Researcher: The target is ribonuclease P protein component 2, from unclassified Candidatus Altiarchaeales.

Target sequence: MFGWFSMPKLLPKTLRERNRYIAFEVVSNQRPSRRDLVSSLWYYHLRLWGEYGASRSSLWLMDWDKEKARGIIKVNHKSVDDVRATLALTSKIDRDDALIHVLKVSGTLKKARQAISK

Starting minibinder: MIFYFSKKQIKRLKREMEKLHKKYKGTERERDIFDSMLEALAYAGSISESRARFILSYFPPEYAKDLFELVKEISQ

The predicted pose of the binder on its target:
């Protein structure tokens, strides 16, 4: 039983980092790959906030529907506005012009998934 | 060419766009696209002509022409 005494206790729910889910659509003449989208998002995110500021957002692409050009980004709740700015200012994915518009910001993944399925 | 906007000018652009949206019976998607351009303007304070033309290319030609003229008229 030595190992379980050494385990850190879980933080209370009220002290734990909370996530938000941003459902979005990419408007472009091309349908970007998941890889190109992630690369572009991080390029603009780092450009706006620097490495330290960007890393604190916990930005993570959860879903990408290439056919609908819709996806879901997970972020910590304190960084929603920073990530919205990144999305708004993302102007290219790979070498193609693009506009990203937010469909919904949700506290649950379920509601975000409903927003991109329509 | 780069179009520059103050916060007051962005608010005026939104109000005038709403009038054009009614005139052209614009779609919800067209409204969402234009609102995204306004959000980008709020963060950056400017938009290049080529960027504006790209975004407005998703609107019907006559609606796009009036929107582009509105962007030009309201900018600094």
């Amino acid at each position: 039983m030595f190992g379980w005494f050494s385990m850190p206790k879980l933080l209370p729910k009220t002290l734990r980092e909370r996530n938000r889910y941003i459902a979005f659509e990419v408007v472009s003449n091309q349908r970007p790959s998941r890889r190109d989208l992630v690369s572009s998002l991080w390029y603009y995110h780092l450009r706006l906030w620097g490495e330290y500021g960007a890393s604190r957002s916990s930005l993570w692409l959860m879903d990408w529907d290439k056919e609908k050009a819709r996806g879901i980004i997970k972020v910590n709740h304190k960084s929603v506005d920073d990530v919205r700015a990144t999305l708004a200012l993302t102007s290219k994915i790979d070498r193609d012009d693009a506009l990203i518009h937010v469909l919904k910001v949700s506290g649950t993944l379920k509601k975000a998934r409903q927003a991109i399925s329509k | 060419m780069i179009f520059y906007f103050s916060k007051k000018q962005i608010k005026r652009l939104k109000r005038e766009m709403e009038k054009l949206h009614k005139k052209y019976k614009g779609t919800e998607r067209e409204r969402d696209i234009f609102d995204s351009m306004l959000e980008a303007l709020a963060y950056a304070g400017s938009i290049s002509e080529s960027r504006a033309r790209f975004i407005l290319s998703y609107f019907p030609p006559e609606y796009a022409k009036d929107l582009f003229e509105l962007v030009k008229e309201i900018s600094q």

Modeller: All structures and binding effects here are computed predictions, not laboratory measurements.

Researcher: What happens on changing the binder's arginine 51 to asparagine?

Modeller: It is predicted to diminish binding sharply. From helix 3, Arg51 hydrogen-bonds to the backbone of target Thr90, Ser91 and Ala98. Asparagine only grazes the latter two, probably being too short to bridge these loops.

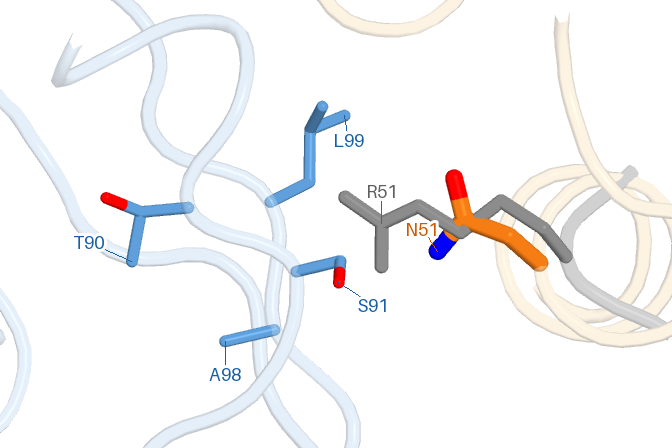
Arginine 51 to asparagine, with the old side chain gray, the new one orange, and target Thr90, Ser91, Ala98 and Leu99 blue. The close-ups each come from a single predicted structure, whose polar contacts are dashed; the discussion ignores those that don't recur across predictions.

Researcher: And tyrosine 58 to valine, on the same helix?

Modeller: The predicted effect is neutral, so tyrosine stays. It rests against target Val27 and Ser28 and hydrogen-bonds with Ser28 and Asn29. Valine merely brushes Val27, suggesting those bonds are dispensable.

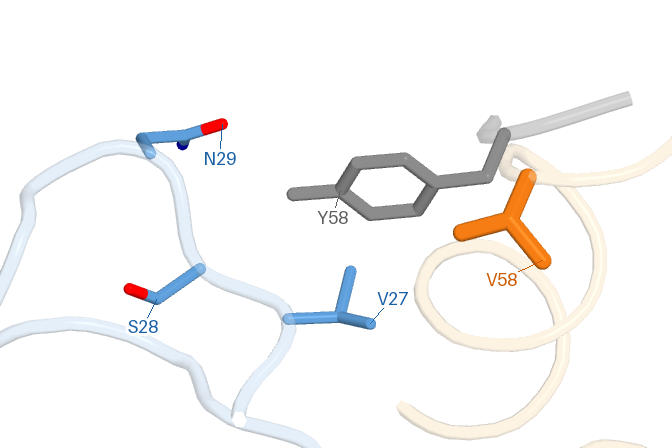
Tyrosine 58 to valine, beside target Val27, Ser28 and Asn29.

Researcher: What about isoleucine 33 to alanine with alanine 40 to glutamine, in helix 2?

Modeller: That ranks far lower. In the incumbent, Ile33 covers target Val27 and Leu99, while Ala40 meets target Ala88. The variant cannot be placed reliably, so lost hydrophobic packing and crowding are only possible explanations.

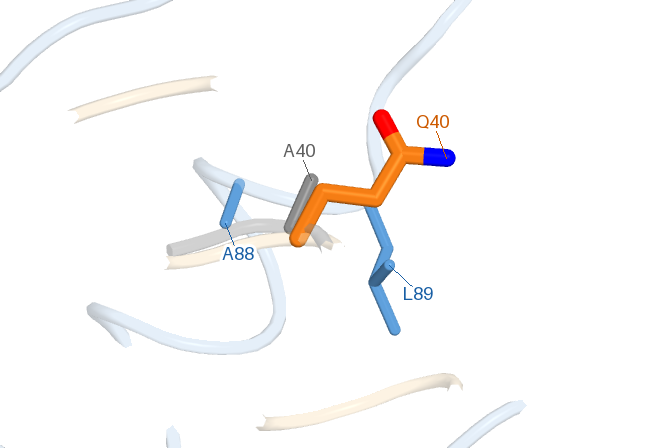
Alanine 40 to glutamine, near target Ala88 and Leu89.

Researcher: Suppose the only change is alanine 40 to phenylalanine.

Modeller: It is computed to be unfavorable. Contact moves from target Ala88 to Leu89, and binder Arg51 loses its bonds to target Thr90 and Ser91. The bulky ring may nudge the binder out of position.

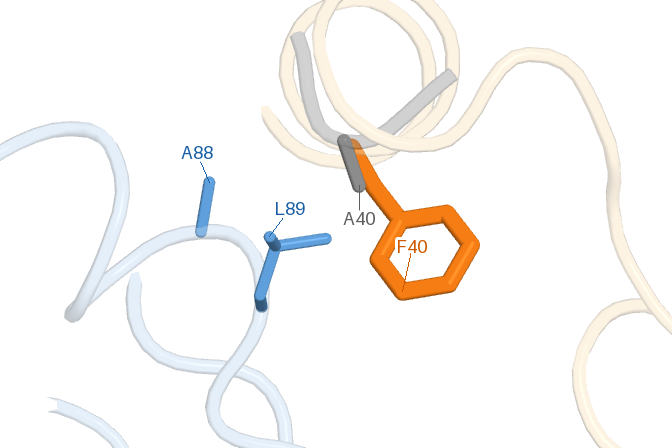
Alanine 40 to phenylalanine, with target Ala88 and Leu89.

Researcher: How does phenylalanine 54 to asparagine fare?

Modeller: It is predicted to destabilize the complex greatly. The helix 3 ring lies against target Asp97 and Ala98. Asparagine adds a hydrogen bond to Asp97 but leaves Ala98, apparently a poor exchange for a broad nonpolar surface.

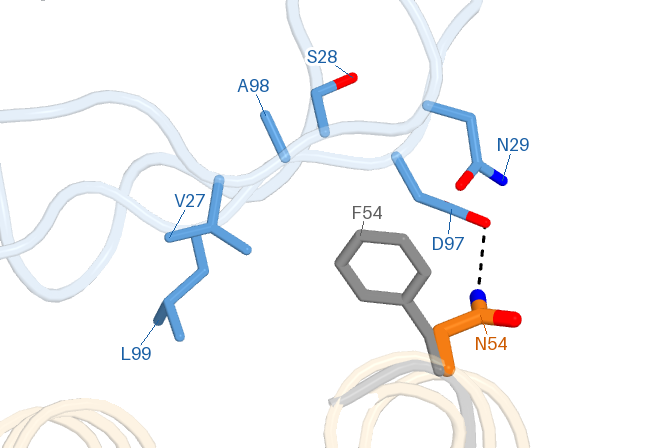
Phenylalanine 54 to asparagine, with target Asp97, Ala98 and Leu99.

Researcher: And arginine 29 to lysine, in helix 2?

Modeller: It ranks about level, and arginine is retained. Both form a salt bridge with target Glu25, so either positive side chain seems adequate.

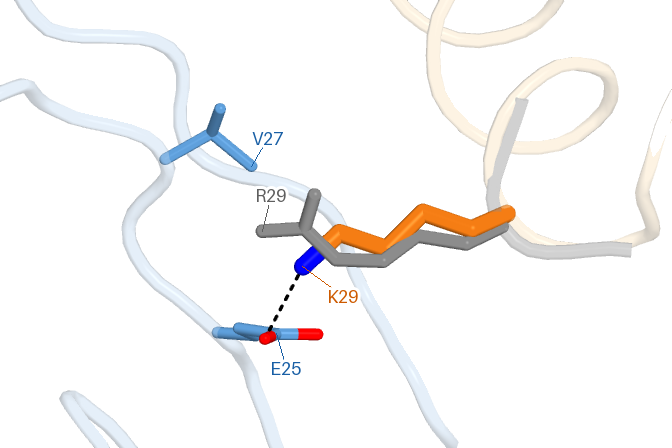
Arginine 29 to lysine, near target Glu25 and Val27.

Researcher: What if arginine 29 to lysine comes with alanine 40 to aspartate?

Modeller: The predicted effect is strongly negative. Lysine keeps the salt bridge and is neutral alone, which implicates aspartate. Where alanine sits against target Ala88, aspartate makes only glancing contact with Ala88 and Leu89, nonpolar neighbours that probably suit its charge poorly.

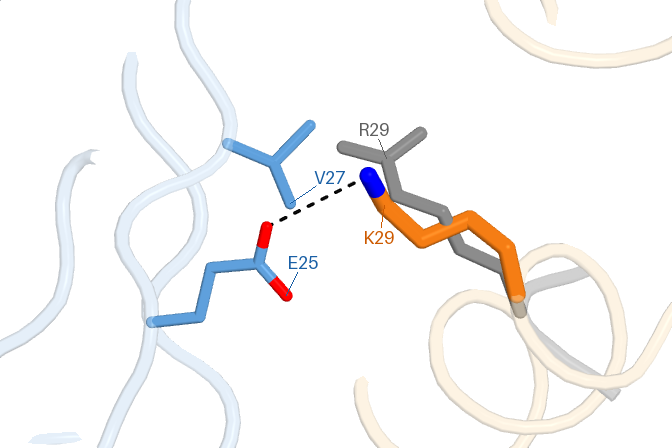
Arginine 29 to lysine in this pairing, with target Glu25 and Val27.

Researcher: How about serine 36 to tyrosine plus phenylalanine 54 to histidine?

Modeller: This trial is computed to be highly unfavorable. Ser36, on helix 2, fits against target Leu99 and His101, where tyrosine may lack room. Histidine also offers target Asp97 and Ala98 a more polar ring. No dependable binding arrangement emerges, and neither change can be singled out.

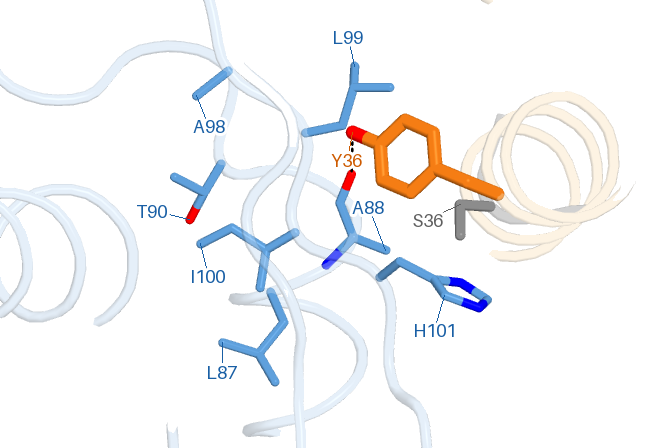
Serine 36 to tyrosine, among target Ala88, Leu99, Ile100 and His101.

Researcher: What comes of isoleucine 33 to leucine with isoleucine 55 to arginine?

Modeller: Predicted binding is essentially unchanged, so the incumbent stands. Leucine loosens the contact with target Val27 and Leu99. On helix 3, Arg55 preserves isoleucine's packing against target Leu99 and adds a hydrogen bond to the target's Ala88 backbone. Loss and gain may cancel.

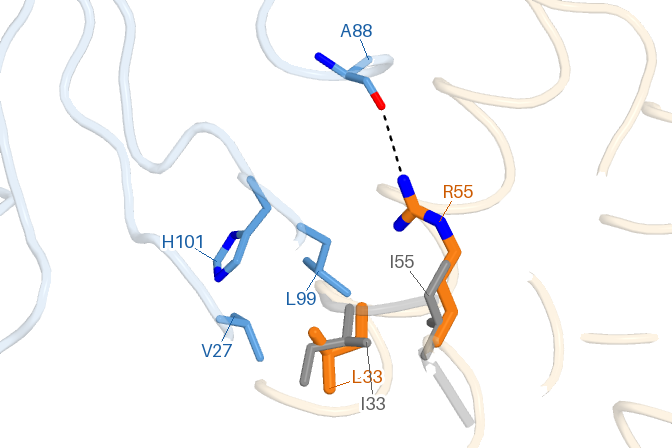
Isoleucine 33 to leucine and isoleucine 55 to arginine, with target Val27, Ala88, Leu99 and His101.

Researcher: And serine 36 to leucine alongside alanine 40 to leucine?

Modeller: Together they rank much lower. The small originals nestle against the target, serine at Leu99 and His101, alanine at Ala88. Two leucines could hold helix 2 away, though the variant's placement is too uncertain to tell.

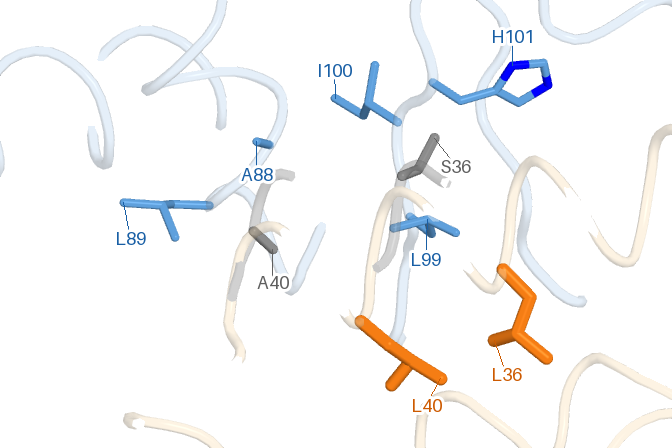
Serine 36 to leucine and alanine 40 to leucine, overlaid on the incumbent's pose near target Ala88, Leu89, Leu99 and His101.

Researcher: What about alanine 40 to isoleucine with phenylalanine 54 to arginine?

Modeller: The pair is predicted to diminish binding severely. It adds bulk facing target Ala88 and replaces the ring at target Asp97 and Ala98 with a flexible, charged chain. Either could hurt, but there is no trustworthy model of the new contacts.

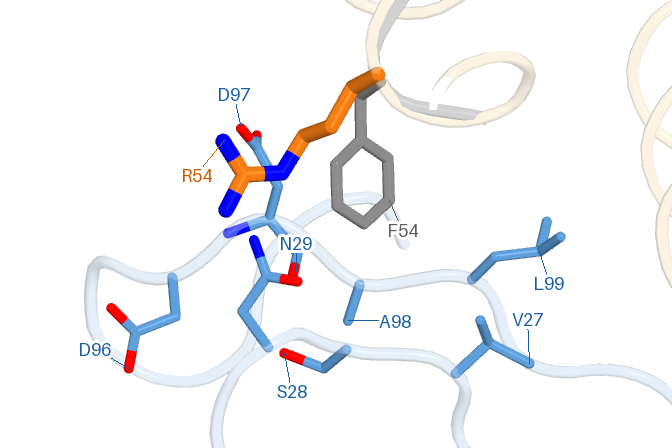
Phenylalanine 54 to arginine, superimposed on the incumbent's pose beside target Asp97, Ala98 and Leu99.

Researcher: How do aspartate 32 to asparagine and serine 36 to threonine do?

Modeller: They are predicted to boost binding, and both enter the incumbent. Asn32, on helix 2, keeps aspartate's contact with target His101 without the charge. Thr36 still meets target Leu99 and His101 and also reaches Ala88. Its extra methyl may fill a small gap, although this trial cannot apportion credit.

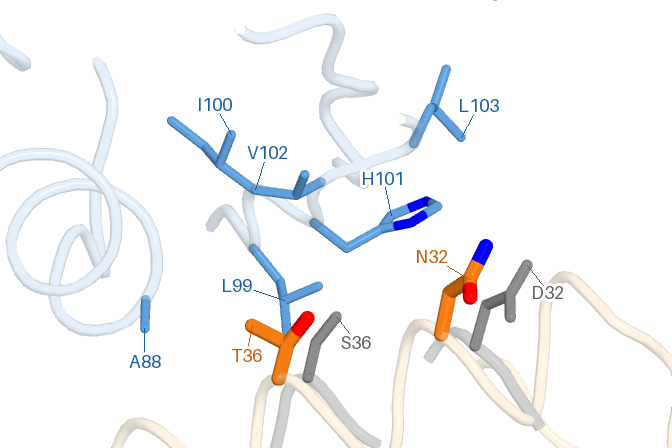
Serine 36 to threonine and aspartate 32 to asparagine, with target Ala88, Leu99, His101 and Val102.

Researcher: From there, what about glutamate 39 to tryptophan with phenylalanine 54 to histidine?

Modeller: The predicted effect is negative. Glu39, on helix 2, forms a salt bridge with target Arg84 and touches Ala88; tryptophan instead leans on target Asp81 and Arg84. His54 keeps target Asp97 but loses Ala98, as asparagine does there. Either change could be responsible.

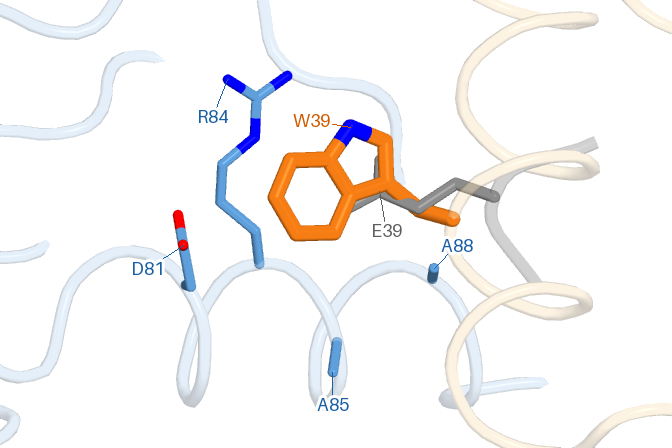
Glutamate 39 to tryptophan, near target Asp81, Arg84, Ala85 and Ala88.

Researcher: And phenylalanine 34 to leucine?

Modeller: It ranks higher and is carried forward. Neither side chain at this helix 2 position consistently touches the target, so contacts do not explain the gain.

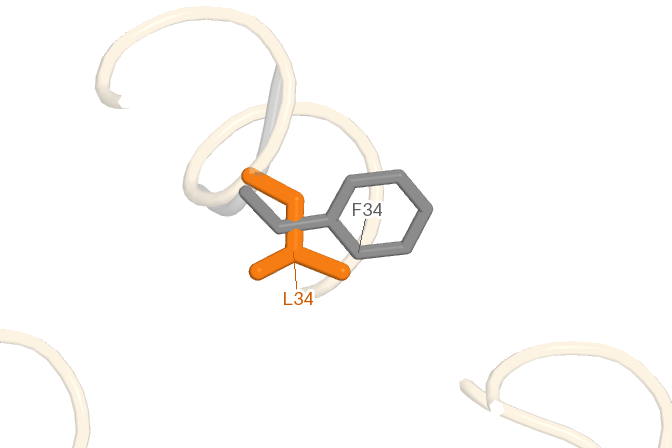
Phenylalanine 34 to leucine, with no target residue near enough to show.

Researcher: What does asparagine 32 to glutamate do?

Modeller: It is predicted to destabilize the complex, so asparagine remains. Both contact target His101, and glutamate even adds a hydrogen bond to it. Negative charge may be unwelcome here, which would also fit the earlier gain when aspartate is replaced.

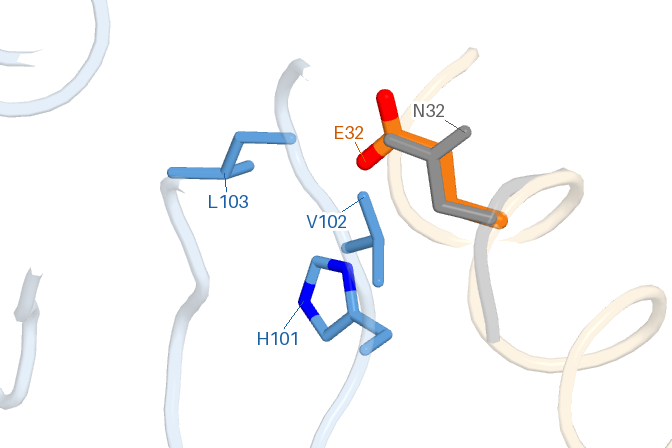
Asparagine 32 to glutamate, beside target His101, Val102 and Leu103.

Researcher: How about glutamate 39 to isoleucine with tyrosine 58 to glutamine?

Modeller: That is computed to be favorable, and both are kept. In this incumbent, Glu39 touches target Ala88 without a salt bridge. Isoleucine covers target Ala85 as well, plausibly a better match for these nonpolar residues. Gln58 keeps target Val27 but gives up tyrosine's contacts with Ser28 and Asn29. Neither change is tested alone.

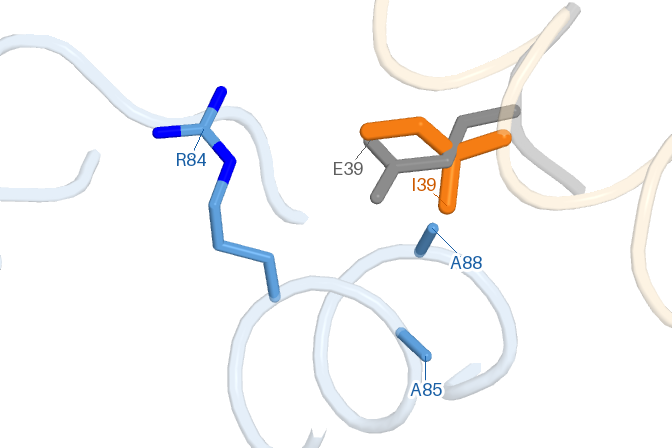
Glutamate 39 to isoleucine, with target Arg84, Ala85 and Ala88.

Researcher: Which design is best overall?

Modeller: This incumbent, carrying Asn32, Leu34, Thr36, Ile39 and Gln58. It ranks far higher than the start, and its interface is predicted with confidence.

Final sequence: MIFYFSKKQIKRLKREMEKLHKKYKGTERERNILDTMLIALAYAGSISESRARFILSQFPPEYAKDLFELVKEISQ

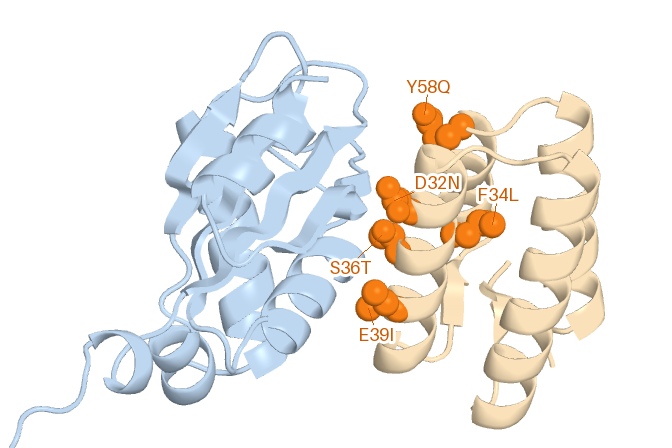
The whole final complex, with the target pale blue, the binder pale orange, and side chains differing from the start as orange spheres.

Researcher: What does this target want from a binder?

Modeller: The predictions favor close, largely nonpolar packing. Binder Thr36, Ile39, Ala40 and Tyr43 cover the target helix around Ala85, Ala88 and Leu89, while binder Ile33, Phe54 and Ile55 gather on target Leu99. Around that patch, they favor a long hydrogen-bond donor, Arg51, reaching the target's Ala98 backbone, and neutral Asn32 bonding to its Val102 backbone. Arginine or lysine at binder position 29 pairs with target Glu25. Position 58 is tolerant, and leucine outranks phenylalanine at 34 without steady target contact.

They argue against shortening Arg51, making Phe54 polar, putting glutamate at 32, or adding bulk or charge at 40. Large side chains at 36 also look risky, though they appear only alongside other changes.